Client: The target is an IS200/IS605 family transposase from Chitinophagaceae: MGHTLNKSWIHVVWSTKKRQPFILPEIERYLYSELARLFEDQGCQLLALNGMPDHIHALIGPRLDRAVSDTMHRVKGASAHWMNRQSVPGGPFAWQTGYAVISVSHDIVRRVVGYIEHQKEHHQKIVFAQEWAQYEALGATWP

The starting minibinder is: MSEEEIYELFHEMDMAINEIQDLAEEKGIGEYVIEASLEDPPALEEELKEIIEELKEIIEELKAQ

Structure prediction before any mutation:
Amino acid sequence: MGHTLNKSWIHVVWSTKKRQPFILPEIERYLYSELARLFEDQGCQLLALNGMPDHIHALIGPRLDRAVSDTMHRVKGASAHWMNRQSVPGGPFAWQTGYAVISVSHDIVRRVVGYIEHQKEHHQKIVFAQEWAQYEALGATWP
Amino acid sequence: MSEEEIYELFHEMDMAINEIQDLAEEKGIGEYVIEASLEDPPALEEELKEIIEELKEIIEELKAQ
């Protein structure tokens, strides 16, 4: 076949070292822009990118002729270097060494995109539920 | 609802992934790469539950080292 359409979709997840909350609101959108640029430089299609202060989710269409591990090493390495140049509070900045790769069939892509795009909303709901349970355990009621 | 339950499972998977990565780094294992697949839309809930259970087994194995 003379041409190959990229139909592979991969949900990648990785975290800051020790899950330190390095990705603060002040730098978040700049880091996301840098990550998007880095994935594009690796020839990857990027469908979704989001995260929390301590981790990143991306849904990518990787190059078929390049190992995902090579892409991840280059993106993580370059973005960590970039973060350290920004004088991030609590630095030096580092990612955890490992990551997760979850292959996603075409028919599930929309649900994964939805999950990624609503990351902050989902985490807020969890924090509220934990606080409410804590209040109930102490016999407290909301005003 | 069903959509909210699916997102809760994705979150539970993420937490297990994070715990594995913390444990691997603590144990000096180096780069630990977790691989999984989500293939079947009607079975997505079941697939997520199966992945989560496998991740929990990995957590217990790492803790035992």
């Amino acid at each position: 076949m003379g041409h190959t359409l990229n139909k592979s979709w991969i949900h990648v997840v990785w975290s800051t070292k020790k899950r330190q909350p390095f990705i603060l609101p002040e730098i978040e959108r700049y880091l996301y822009s840098e990550l998007a640029r880095l994935f594009e430089d690796q020839g990857c299609q990027l469908l979704a990118l989001n995260g929390m202060p301590d981790h990143i989710h991306a849904l990518i269409g990787p190059r078929l002729d390049r190992a995902v591990s090579d892409t991840m090493h280059r993106v993580k390495g370059a973005s960590a270097h970039w973060m350290n140049r920004q004088s991030v509070p609590g630095g030096p900045f580092a990612w955890q060494t490992g990551y997760a790769v979850i292959s996603v069939s075409h028919d599930i892509v929309r649900r994964v995109v939805g999950y990624i795009e609503h990351q902050k909303e989902h985490h807020q709901k969890i924090v509220f539920a934990q606080e409410w349970a804590q209040y109930e355990a102490l016999g407290a009621t909301w005003p | 609802m069903s959509e909210e339950e699916i997102y809760e499972l994705f979150h539970e998977m993420d937490m297990a992934i994070n715990e594995i990565q913390d444990l691997a780094e603590e144990k000096g294992i180096g780069e630990y790469v977790i691989e999984a697949s989500l293939e079947d839309p009607p079975a997505l809930e079941e697939e997520l539950k199966e992945i989560i259970e496998e991740l929990k087994e990995i957590i217990e194995e790492l803790k035992a080292q």

Consultant: All structures and binding changes here are computed predictions for each variant, not measurements.

Client: The first design makes binder edits E31Y, Y32F and S37Y. Loop residue E31 touches target H73, T97 and Y99, while in the binder's strand Y32 pairs backbones with target Y99 and S37 hydrogen-bonds to target S103. Favourable or unfavourable?

Consultant: Strongly unfavourable, by prediction. No reliable bound arrangement emerges, so I can't describe new contacts or blame any single edit.

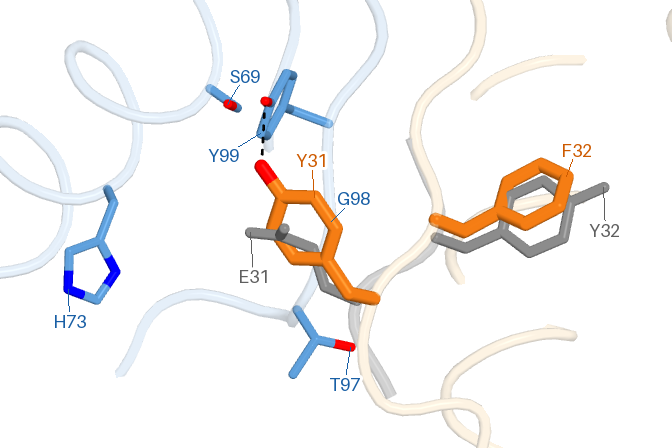
E31Y and Y32F near target H73, T97 and Y99, with old side chains gray, new ones orange and target residues blue. Dashes in these pictures mark polar contacts in a single prediction; the text counts only contacts that most of the models share.

Client: H11D and A36F? The binder's H11, in its first helix, touches target I126; A36 pairs with target V101 and S103 and rests against I102. Gain, loss or wash?

Consultant: A predicted loss. D11 hydrogen-bonds to target Y115 and H122 but leaves I126. F36 keeps the backbone pairing without touching I102. Giving up those nonpolar contacts may outweigh the new bonds.

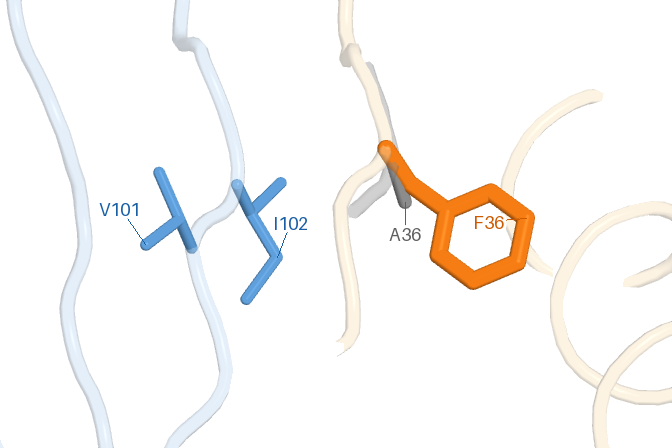
A36F beside target V101 and I102.

Client: In the first helix, Y7 lies against target Y115 and H122, and N18 hydrogen-bonds to target S15 and touches R19. Do Y7F and N18F improve affinity?

Consultant: Yes, predicted affinity is far better, making this the best design so far. F7 adds contact with target G114, and F18 spreads across target V13, W14, S15, R19 and H55. That ring probably fills a patch asparagine leaves largely uncovered, though either edit could contribute.

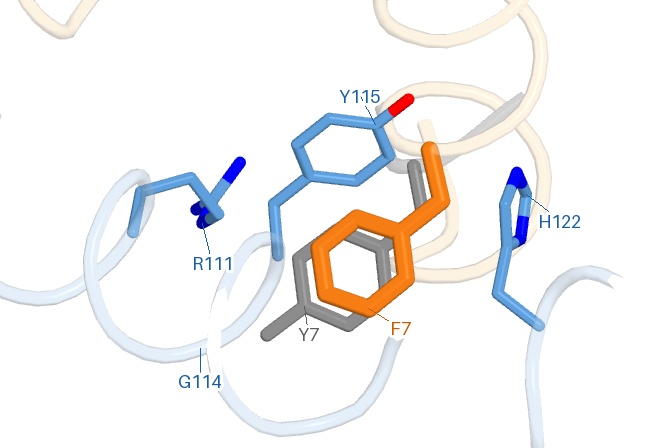
Y7F among target R111, G114, Y115 and H122.

Client: Are A16L, F18N and E39K favourable? A16 has no lasting target contact, F18 covers that patch, and loop residue E39 bonds through its backbone to target S105.

Consultant: They look strongly unfavourable in the model. L16 stays out of contact and K39 keeps the backbone bond, but N18 retreats to target S15 and R19. Losing the ring is the likeliest cause.

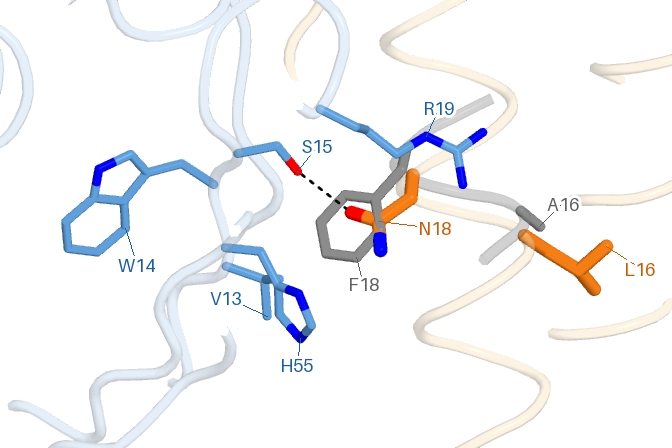
F18N and A16L, with target V13, W14, S15, R19 and H55.

Client: Gain, loss or wash for I6A, D22K and L38T? I6 grazes target R111, D22 hydrogen-bonds to target Q96, and strand residue L38 touches target I102 and I108 while pairing with S103 and S105.

Consultant: A large predicted loss. A6 changes little, K22 drops the Q96 bond, and T38 loses I102 and the S105 pairing. Threonine may cover this greasy spot poorly, and lysine may be unwelcome near target R19.

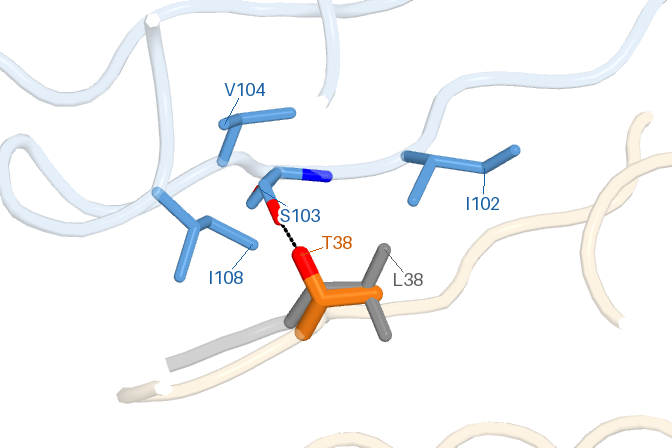
L38T with target I102, S103, V104 and I108.

Client: Do F18Y and L38V, at those same two nonpolar contacts, give better affinity than the best design so far?

Consultant: No, predicted affinity is much poorer. Y18 hydrogen-bonds to target H55 and H57 but loses W14, while V38 trades target I102 for V104. The hydroxyl may displace the ring, or valine may be too short.

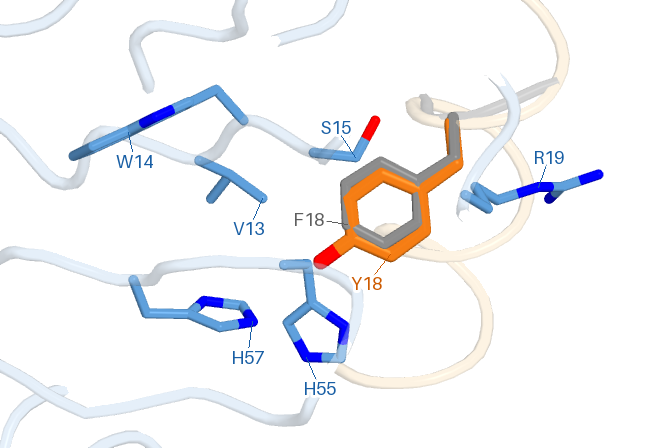
F18Y with target V13, W14, S15, R19, H55 and H57.

Client: Are D14S and D40E favourable? Helix residue D14 hydrogen-bonds to target H57 and Y115 and leans on the latter; loop residue D40 only brushes target S105 and I108.

Consultant: Strongly unfavourable, as modelled. E40 remains peripheral. S14 keeps only the Y115 bond, and the binder's F7 and H11 lose contacts with target H122. Serine may be too small to seat this stretch of helix.

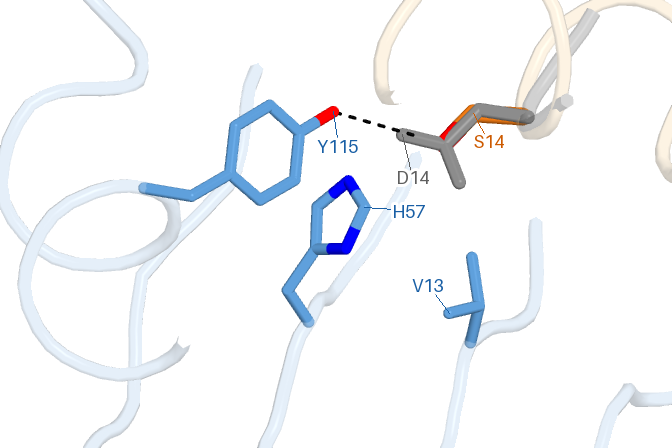
D14S near target V13, H57 and Y115.

Client: What about E31F and E47D? E31 hydrogen-bonds to target H73, and E47, in the second helix, skims target I108. Gain, loss or wash?

Consultant: A large computed loss. F31 leaves H73 for target T97, G98 and Y99, and the binder's Q21 loses its hold on Y99. D47 makes no steady contact. The ring may intrude where helix and loop meet the target.

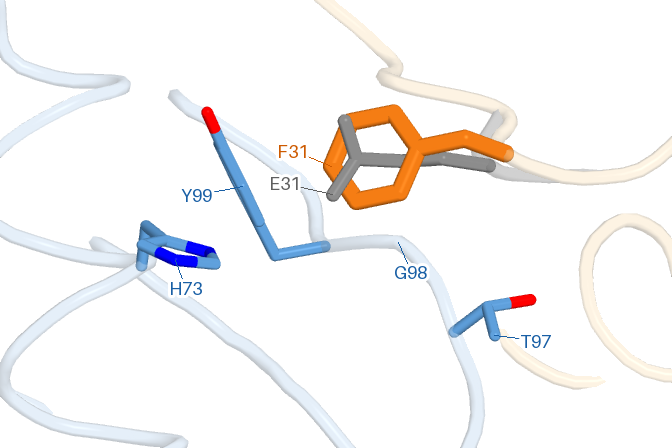
E31F with target H73, T97, G98 and Y99.

Client: In the first helix, M13 touches target I102, and Q21 lies against target G98 and Y99, bonding to the latter's backbone. Do M13L and Q21L improve affinity?

Consultant: Yes, predicted affinity is better, and this becomes the best design so far. L13 hardly reaches I102, while L21 keeps G98 and Y99 without the hydrogen bond. Leucine may suit that surface or stabilize the helix, but the contacts don't explain the gain.

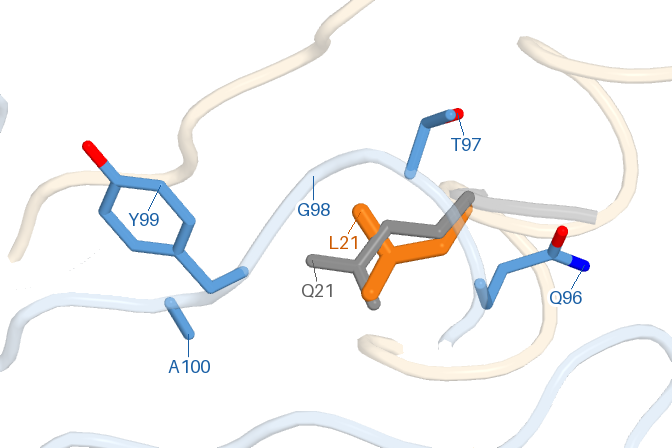
Q21L beside target Q96 through A100.

Client: Are F10M, L13R and P41A favourable? F10 touches target V112 and Y115, L13 grazes target I102, and loop residue P41 touches target D107 and I108.

Consultant: Favourable, by prediction, so all three carry forward. M10 gains a backbone hydrogen bond to Y115, R13 lies against I102, and A41 bonds through its backbone to D107. Replacing proline frees a backbone NH, which may help, though no edit is isolated. The binder's D14 loses its H57 bond, which therefore seems dispensable.

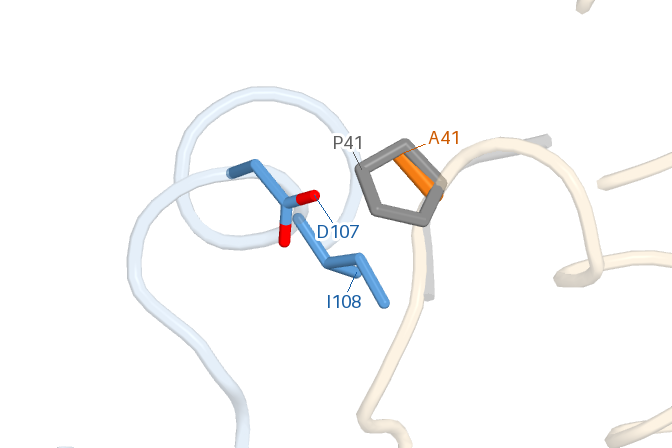
P41A beside target D107 and I108.

Client: Gain, loss or wash for E4Q, G30I and L38I? E4 forms a salt bridge with target K125, loop residue G30 brushes target T97, and L38 touches target I102 and I108.

Consultant: A predicted loss. Q4 and I30 make no lasting contact, while I38 keeps leucine's partners. The binder's E31 loses its H73 bond, so replacing the flexible glycine next door may distort the loop.

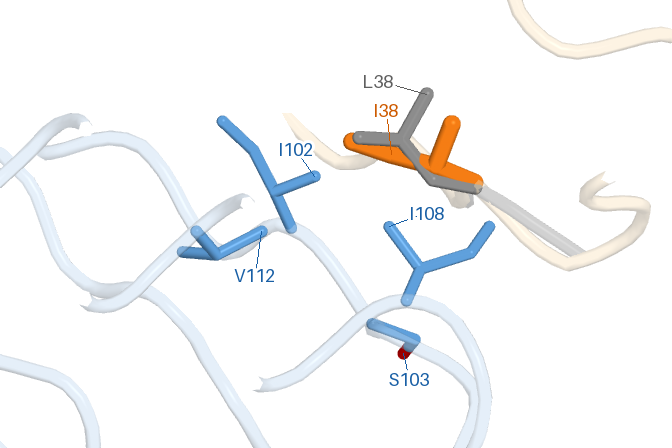
L38I with target I102, S103, I108 and V112.

Client: Helix residue I17 rests on target A100, and E47 skims target I108. Do I17L and E47I raise affinity?

Consultant: No, modelled affinity is much poorer. L17 still touches A100 and I47 has no steady partner, yet the binder loses its bonds from E31 to target H73 and E39 to target S105. The edited residues' own contacts don't explain so large a drop.

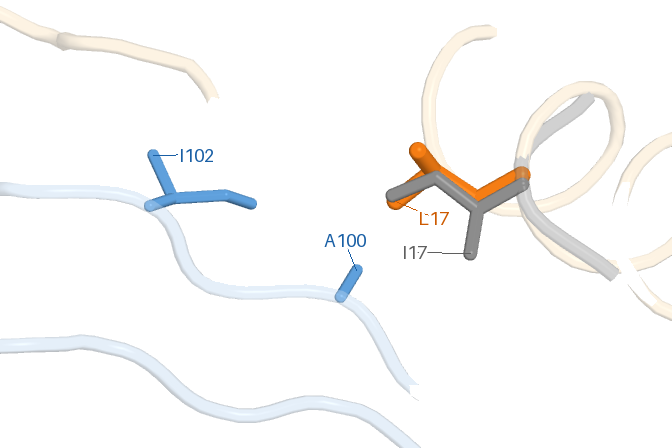
I17L near target A100 and I102.

Client: Are E25L, S37M and L38S favourable? Helix residue E25 has a salt bridge to target K17 and contacts Q96 and T97. S37 bonds to target S103, and L38 covers target I102 and I108.

Consultant: The prediction is strongly unfavourable. L25 keeps only Q96, M37 loses its hydrogen bond, and S38 no longer reaches I102. Polar and nonpolar contacts disappear together, and either could matter.

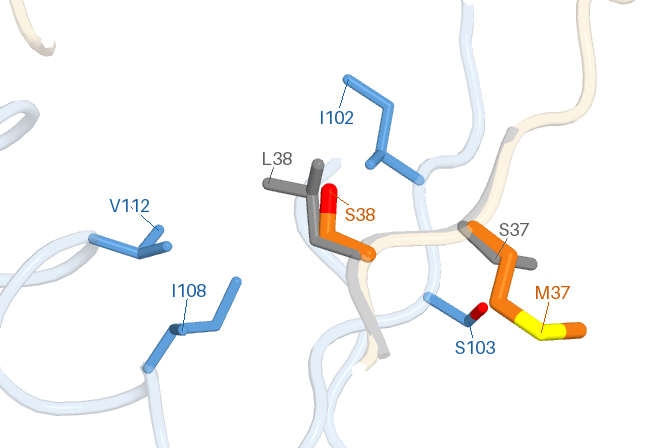
L38S and S37M with target I102, S103, I108 and V112.

Client: And I17Y with E25Y, replacing the residue on target A100 and the partner of target K17? Gain, loss or wash?

Consultant: A loss, the model suggests. Y17 reaches target I102 as well, but the binder's R13 loses that contact. Y25 hydrogen-bonds to K17 and touches Q96 and T97. A neutral ring may be a poor substitute for the charge pair.

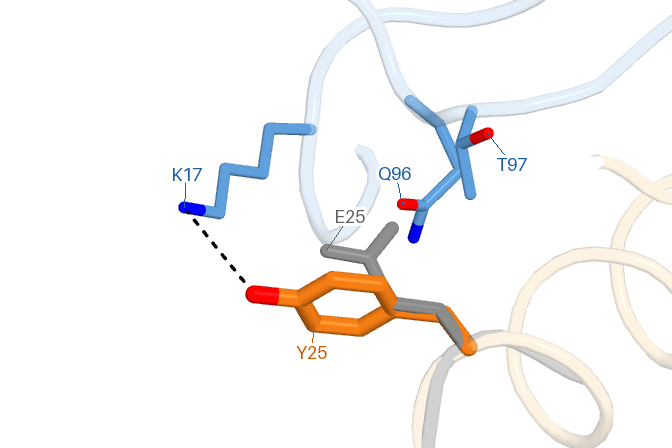
E25Y with target K17, Q96 and T97.

Client: E4 pairs with target K125, and helix residue E8 just brushes target H122. Do E4L and E8D give better affinity?

Consultant: No, predicted affinity is about equal, so neither is kept. L4 abandons the salt bridge and D8 gains a hydrogen bond to H122. Either these offset each other or both matter little.

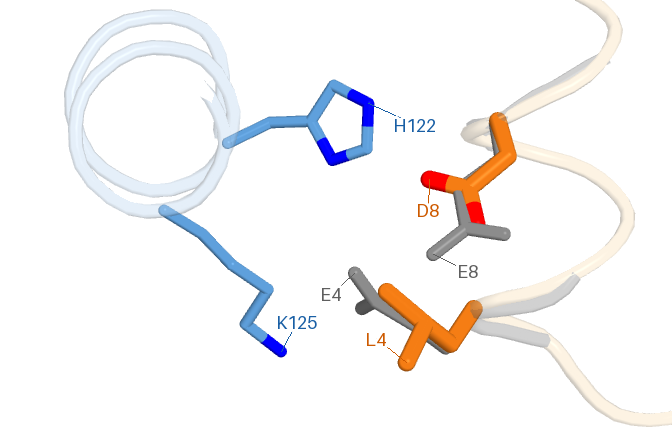
E8D and E4L with target H122 and K125.

Client: Are F7Y and D14W favourable? F7 lies against target G114 and Y115, and D14 hydrogen-bonds to Y115.

Consultant: Strongly unfavourable in the prediction. Y7 trades G114 for H122. W14 touches target H11, V13, H57, A100, I102 and Y115, but the bonds to Y115 from binder positions 10, 11 and 14 vanish. Its bulk may push the helix out of place despite the wider contact.

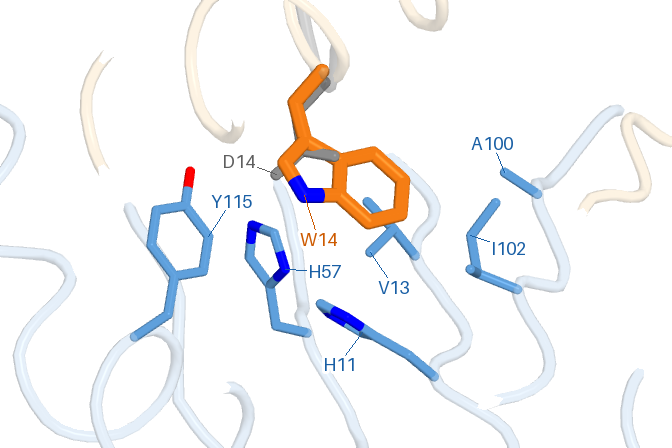
D14W among target H11, V13, H57, A100, I102 and Y115.

Client: Gain, loss or wash for F18V and L38V? F18 covers the patch around target W14, and L38 spans target I102 and I108.

Consultant: A predicted loss. V18 keeps only target R19 and H55, and V38 lets go of I102. Valine is nonpolar but probably too short at one or both sites.

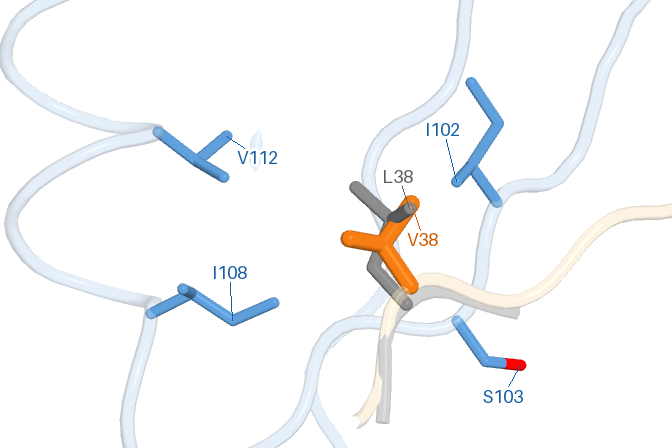
L38V with target I102, S103, I108 and V112.

Client: Helix residue E19 has no steady partner, and S37 hydrogen-bonds to target S103. Do E19D and S37D improve affinity?

Consultant: No, it is predicted to stay about the same, and the best design so far stands. D37 preserves the bond, and D19 gains a salt bridge to target R19. Such a pair may add little if water competes for it.

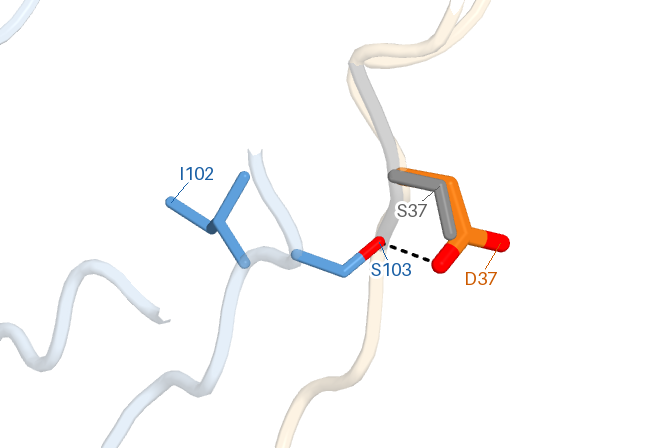
S37D beside target I102 and S103.

Client: Are F18D, E25K and E47L favourable? F18 fills its patch, E25 pairs with target K17, and E47 skims target I108.

Consultant: Strongly unfavourable, by prediction, with no trustworthy placement on the target. Putting a charge on the ring's patch and a lysine facing K17 could both hurt, but there are no contacts to check.

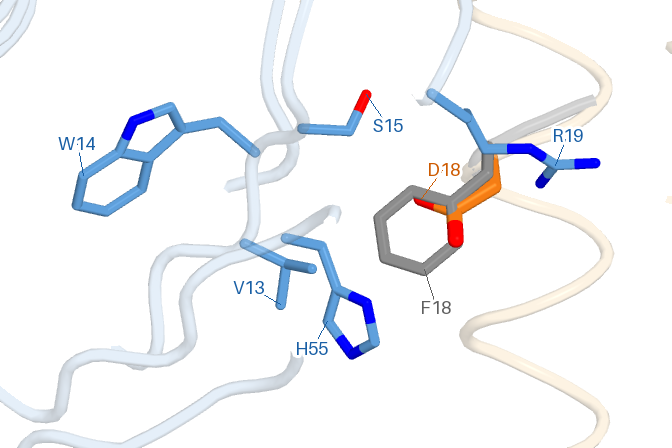
F18D with target V13, W14, S15, R19 and H55.

Client: Which design is best overall?

Consultant: The one carrying Y7F, F10M, M13R, N18F, Q21L and P41A. It has a confidently modelled interface and is predicted to bind far better than the start: MSEEEIFELMHERDMAIFEILDLAEEKGIGEYVIEASLEDAPALEEELKEIIEELKEIIEELKAQ

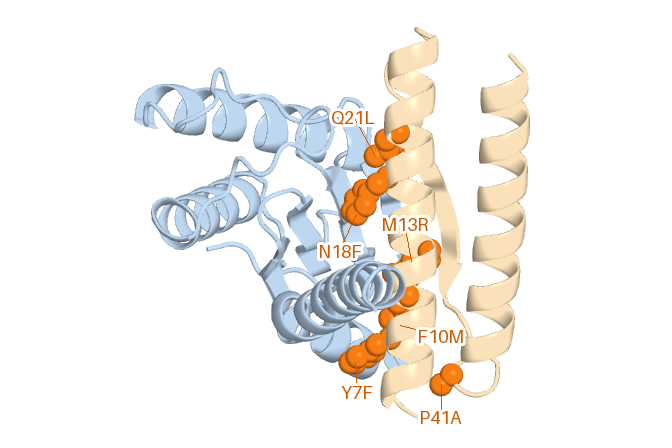
The final complex, with the target pale blue, the binder pale orange and side chains that differ from the start as orange spheres.

Client: What does this target want from a binder?

Consultant: The predictions favor a strand, binder positions 32 to 38, paired with target Y99 to S105, alongside a helix that mixes nonpolar and acidic contacts. They favor phenylalanine at 18 on the patch around target W14, and leucine at 38 across I102 and I108. Around target Y115 they favor F7, M10, H11 and a compact hydrogen-bonding D14. The best design also puts I17 on target A100, L21 on G98 and Y99, R13 on I102, and A41's backbone against D107. Acids at 22, 25 and 31 meet target R19, K17 and H73.

Positions 4, 8 and 19 look more forgiving, and 37 accepts serine or aspartate. Avoid shrinking 18 or 38 or making them polar, adding bulk at 14, 30, 31 or 36, and placing lysine at 22 or 25. Since edits came in groups, each preference is an inference, and extra contacts alone do not ensure better predicted binding.